Mutations at the interface of a minibinder and a streptococcal GNAT domain toxin

A phenylalanine, set in a helix just beyond a long loop, was the landmark of a site that mixed nonpolar and acidic side chains. The target was the GNAT domain toxin component of a Streptococcus toxin-antitoxin system.

Target sequence: MPEIIDYGSWLGDIKKASSLFDCGDSHVNDYFKKRSGNDSSRRLLLYVSENQILGFVTVSLANLKMSIQNHNEIETDAVLYINGLGVDRKHHREKIGSHLLQVAFSISLSIDMMAPIKGVYLVALREAMDFCDEFEFTYLSRDPMSDFNSKEFPMFLSIETIKDLGILPYLNAYELNDE

Starting binder sequence: MFLEEGMDPTEFFEKVMEEYGDDLEAVYFYYDMAERNLRKLERRGREKDEEEIEFLEEFVQLLAYYLEQNQ

Here is the predicted structure of the unmutated complex.
Amino acid sequence: MPEIIDYGSWLGDIKKASSLFDCGDSHVNDYFKKRSGNDSSRRLLLYVSENQILGFVTVSLANLKMSIQNHNEIETDAVLYINGLGVDRKHHREKIGSHLLQVAFSISLSIDMMAPIKGVYLVALREAMDFCDEFEFTYLSRDPMSDFNSKEFPMFLSIETIKDLGILPYLNAYELNDE
Amino acid sequence: MFLEEGMDPTEFFEKVMEEYGDDLEAVYFYYDMAERNLRKLERRGREKDEEEIEFLEEFVQLLAYYLEQNQ
């Protein structure tokens, strides 16, 4: 049965499973393989089934410069940053990317309960923009001089919009023995 | 959109035209992205993002007019 699980909690053969992972983009594959096991700055979550890694998502906290208006009221804001999201190319039509993204939303809700954040930020490849559009991400332009020719497209989804999705916060409650 | 402080929709439009004015595919890209953002923000409720919606409305109008004049 497939599940989404923290890298540190998965009992499978991470080295073997990571070596077999191929999302179809060498930079994303390399990013994922470099992240296995040695980075305390980011949370790595795995979509796993039958000792295989079918997908991953990495998240971290970041400060994003967000000026919505001419008021200068919001210079930098805390966001959940999706550093990487990849799905094995053999499984692209199985909604794995959607499940991973929804887990990131669930994490953002949990964080917001403890200390406010503005939402979820990611940088999409051009071919992923329609996928992110389906989740109501808005495109953020950082510099009109380079945006059209970019391979990377910053996108953002507000915490208020995430709250309206009906997704439960990501809570790893301690096992409680109060009987 | 990332909005640097002080850039209104006309200024942003002028910068796009300076870089990409002769490339209608690039201008259409900006139109498409701005239009998609506008529709999403309008669905959430105008009062939630009024200033950004006003920015996008003007920016989309400038791009639409330019595209109309160059077809």
């Amino acid at each position: 049965m497939p599940e989404i699980i923290d890298y540190g909690s998965w009992l499978g053969d991470i080295k073997k499973a990571s070596s077999l992972f191929d999302c179809g983009d060498s930079h994303v594959n390399d990013y994922f393989k470099k992240r296995s096991g040695n980075d305390s700055s980011r949370r790595l979550l795995l979509y796993v089934s039958e000792n295989q890694i079918l997908g991953f998502v990495t998240v971290s906290l970041a400060n994003l410069k967000m000026s919505i208006q001419n008021h200068n009221e919001i210079e930098t804001d805390a966001v959940l940053y999706i550093n990487g999201l990849g799905v094995d190319r053999k499984h692209h039509r199985e909604k794995i990317g959607s499940h991973l993204l929804q887990v990131a939303f669930s994490i953002s809700l949990s964080i917001d309960m403890m200390a406010p954040i503005k939402g979820v930020y990611l940088v999409a490849l051009r071919e992923a923009m329609d996928f992110c559009d389906e989740f109501e991400f808005t495109y953020l332009s950082r510099d009109p001089m380079s945006d059209f020719n970019s391979k990377e497209f910053p996108m953002f989804l507000s915490i208020e919009t995430i709250k309206d999705l009906g997704i439960l916060p990501y809570l790893n409650a301690y096992e409680l023995n109060d009987e | 959109m990332f909005l640097e402080e002080g850039m209104d929709p006309t200024e942003f439009f002028e910068k796009v035209m300076e870089e990409y004015g002769d490339d209608l595919e690039a201008v259409y890209f900006y139109y498409d992205m701005a239009e998609r953002n506008l529709r999403k923000l309008e669905r959430r409720g105008r009062e939630k993002d009024e200033e950004e919606i006003e920015f996008l409305e003007e920016f989309v109008q400038l791009l639409a007019y330019y595209l109309e004049q160059n077809q």

The 71-residue binder had three helices and met the target mainly through the first two. All structures, and the effect of every mutation, were computed rather than measured.

The first candidate, R44F, made the modelled interaction much stronger. In the binder's second helix, the arginine had hydrogen bonded to target S158 and T161. The phenylalanine instead lay against target E136, T161, D164 and L165, while binder R46 gained a salt bridge to target D164. The ring probably suited the leucine and the nonpolar parts of its polar neighbours. This candidate became the running best.

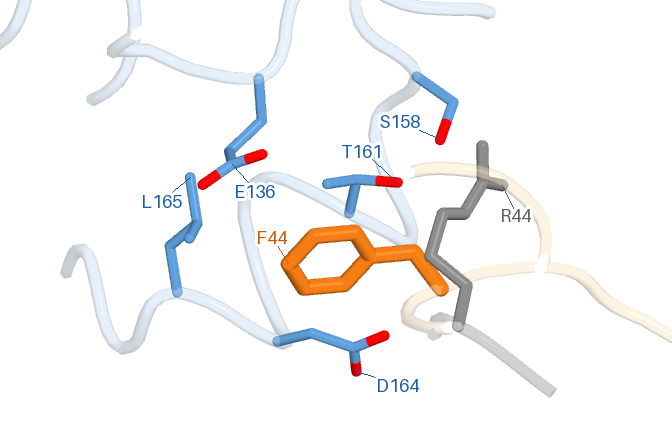
R44F beside target E136, S158, T161, D164 and L165, with the old side chain gray, the new one orange and target residues blue. In every panel, a dashed line is a polar contact in that particular model; the text counts only contacts that most of the models share.

E5T+F29W was expected to help, and both mutations were carried forward. In the second helix, tryptophan kept the phenylalanine's contacts with target D147, F148 and F153, and its larger ring also reached M129 and Y139. In the binder's opening loop, E5 had no lasting contact in the running best, and threonine only grazed target S141 and R142. The contacts pointed to the tryptophan, although this candidate alone could not apportion the gain.

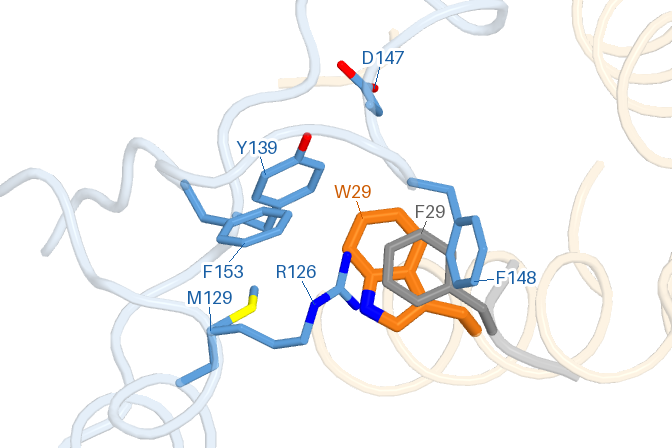
F29W with target M129, Y139, D147, F148 and F153.

R43M left the modelled interaction about the same and was not kept. The arginine, in the second helix, had formed a salt bridge with target E136, whereas methionine found no regular partner. That charge pair apparently contributed little.

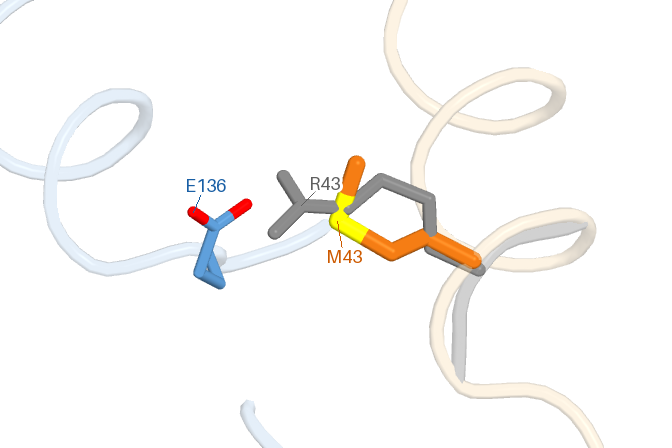
R43M with target E136.

L3F was expected to make little difference, and the running best stood. Neither side chain at this position in the opening loop touched the target consistently, so the ring seemed to have nothing to cover.

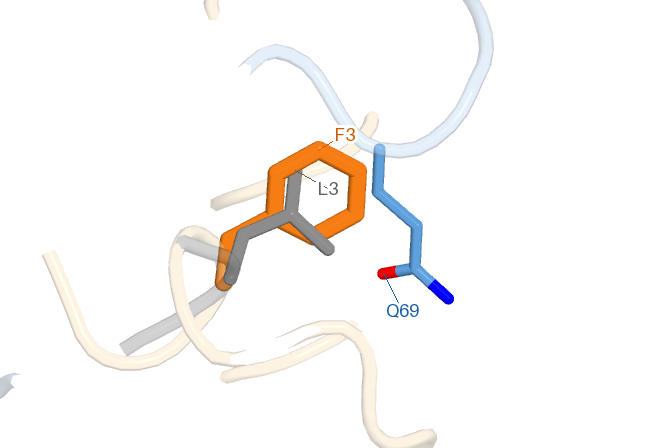
L3F with target Q69.

With the reversion W29F, the modelled interaction got weaker. The smaller ring still met target D147, F148 and F153 but no longer reached M129 or Y139. Because binder T5 remained, this comparison isolated the benefit of the tryptophan, which was retained.

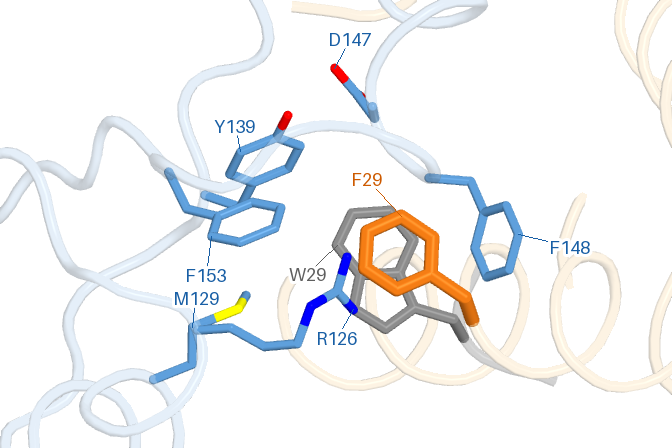
W29F with target M129, Y139, D147, F148 and F153.

R36Y was expected to hurt greatly and was dropped. From the second helix, arginine had formed salt bridges with target D130 and D133. With tyrosine, the binder could not be placed reliably, so the new contacts were unknown. Losing a positive charge opposite these aspartates was a plausible cause.

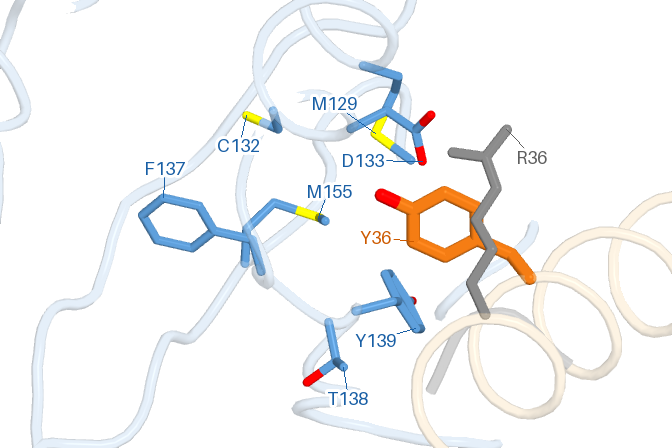
R36Y with target M129, D133, F137 and Y139.

W29I+K48R weakened the modelled interaction sharply, and neither mutation was kept. Isoleucine held on to target F148 and F153 but lost M129, Y139 and D147. In the third helix, arginine preserved the lysine's salt bridge to target E160. The missing aromatic surface was therefore the likelier cause, though the mutations were not tested separately.

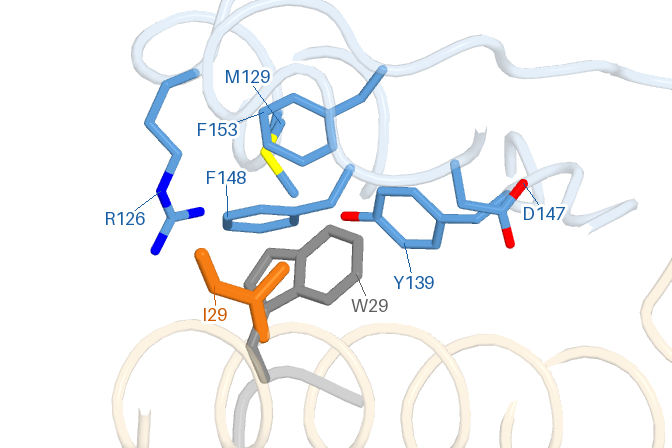
W29I with target M129, Y139, D147, F148 and F153.

The modelled interaction became far weaker with K40E, which was discarded. The lysine, in the second helix, had paired with target D133, hydrogen bonded to the backbone of D133 and F137, and rested along E136 and T138. The candidate had no dependable placement. Glutamate cannot donate those hydrogen bonds, and the nearby acids probably repelled it.

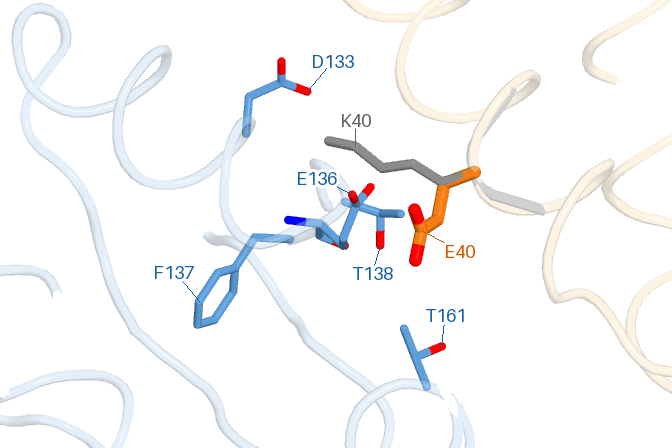
K40E overlaid on the earlier design's pose, with target D133, E136, F137 and T138.

N37W was also expected to hurt badly and was set aside. This asparagine in the second helix had sat against target T138 and hydrogen bonded to the backbone of Y139. How the tryptophan candidate would dock was uncertain, but a bulky ring may not have fitted where a small amide approached the target backbone so closely.

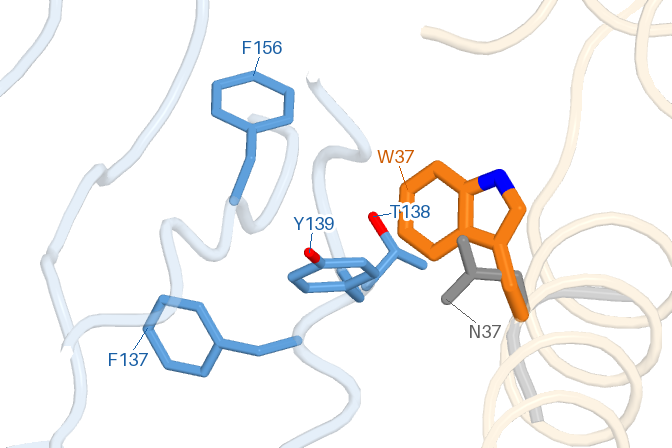
N37W overlaid on the earlier design's pose, with target F137, T138, Y139 and F156.

R36H gave a much weaker modelled interaction, so arginine stayed. Histidine hydrogen bonded to target D133 and the backbone of F137, but the salt bridges to D130 and D133 disappeared, and binder K40 lost its hold on target F137. Together with R36Y, this suggested that the position needed a long, positively charged side chain.

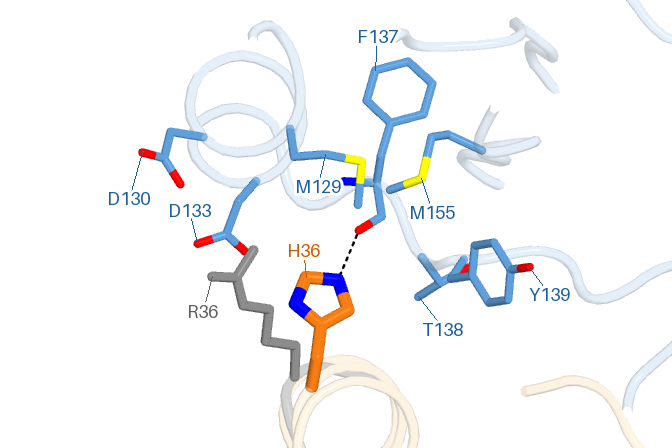
R36H with target D130, D133 and F137.

F12H was expected neither to help nor to hurt and was not adopted. In the first helix, histidine leaned on target P144 as phenylalanine had, suggesting that either flat ring could serve against the proline.

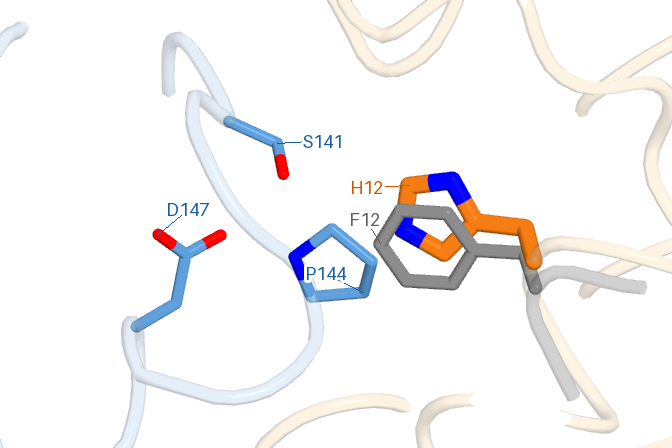
F12H with target S141, P144 and D147.

M7Y strengthened the modelled interaction and joined the running best. Both methionine and tyrosine touched target P144 from the opening loop. Elsewhere, binder T5 gained contact with target R142, and binder K15 with target M145. Aromatic rings often stack well on proline, and the tyrosine may thus have settled this part of the binder against the target loop.

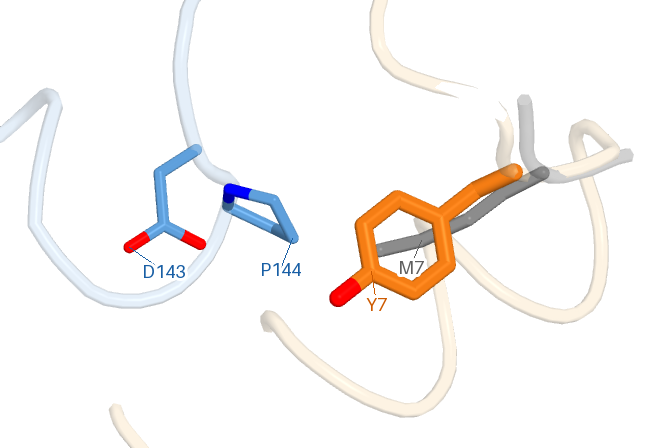
M7Y with target D143 and P144.

E4R+Y30K was expected to hurt and was not carried forward. In the opening loop, glutamate had touched target M66 and S67 and hydrogen bonded to the S67 backbone, whereas arginine merely brushed I68. In the second helix, lysine formed a salt bridge with target D147 but gave up the tyrosine's packing and backbone hydrogen bonds at target P144 and F148. Either loss could have outweighed the new charge pair.

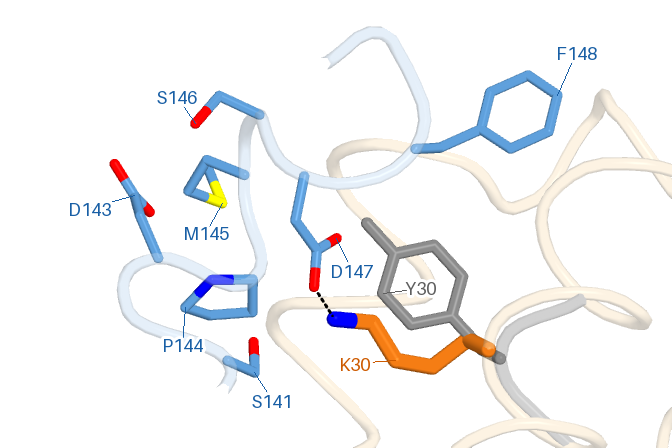
Y30K with target P144, D147 and F148.

A26G+W29F made the modelled interaction weaker, leaving the running best unchanged. Alanine in the second helix had rested on target F148, which glycine scarcely reached. Phenylalanine kept target Y139 this time but lost M129. Since W29F had been unfavourable on its own, any added cost of the glycine remained unclear.

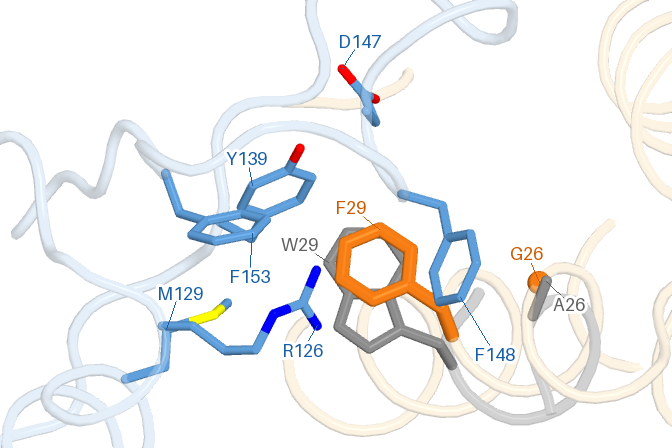
A26G+W29F with target M129, Y139, F148 and F153.

E19A+W29F was expected to hurt severely and was rejected. In the first helix, glutamate had lain along target M145, and the shorter alanine hardly touched it. Phenylalanine lost target M129 and Y139, and binder Y7 came away from target P144. The drop exceeded that of W29F alone, hinting at a role for binder E19, although that earlier comparison preceded M7Y.

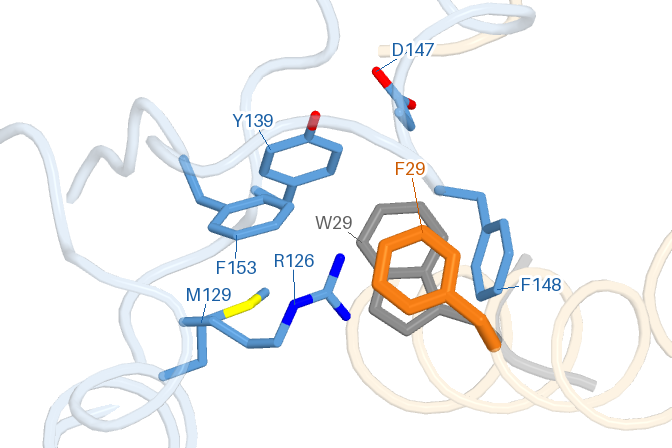
W29F with target R126, M129, Y139, D147, F148 and F153.

With V16L, the modelled interaction weakened, and valine was retained. The contact made by this first-helix position moved from target P144 to M145. Binder E4 also lost target M66, and binder T5 lost target S141 and R142. The longer side chain may have nudged the binder enough to loosen its opening loop.

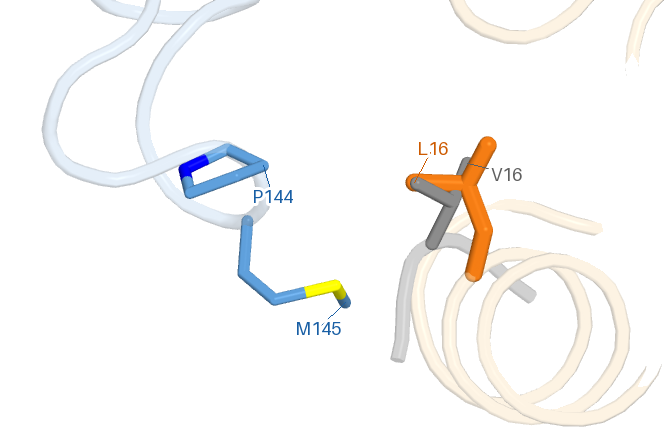
V16L with target P144 and M145.

The best design overall carried E5T+M7Y+F29W+R44F. Its interface was predicted with confidence, and its modelled interaction was far stronger than that of the starting binder.

Final binder sequence: MFLETGYDPTEFFEKVMEEYGDDLEAVYWYYDMAERNLRKLERFGREKDEEEIEFLEEFVQLLAYYLEQNQ

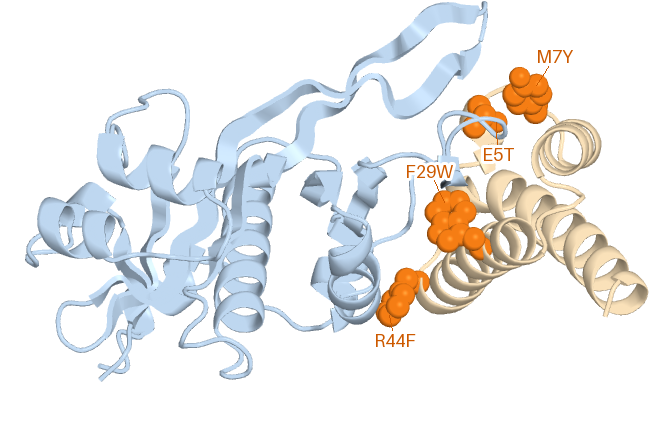
The whole final complex, with the target pale blue, the binder pale orange and side chains that differ from the start as orange spheres.

For this target, the predictions favored a second helix with aromatic residues flanking a polar, positively charged middle. Binder position 29 preferred tryptophan, broad enough to span target M129, Y139, F148 and F153, and position 44 preferred phenylalanine against target T161 and L165. Between them, the favored binder residues were R36 and K40, facing the acidic patch of target D130 and D133, and the small N37, bonding to the backbone of target Y139. Around target P144 and M145, the predictions favored binder Y7 and a compact V16. Support for keeping binder E4, E19 and Y30 was less direct, coming only from paired mutations, while positions 3, 12 and 43 each tolerated the replacement tried.

The predictions argued against shrinking binder position 29, putting a largely neutral ring at 36, reversing the charge at 40, or adding bulk at 16 or 37.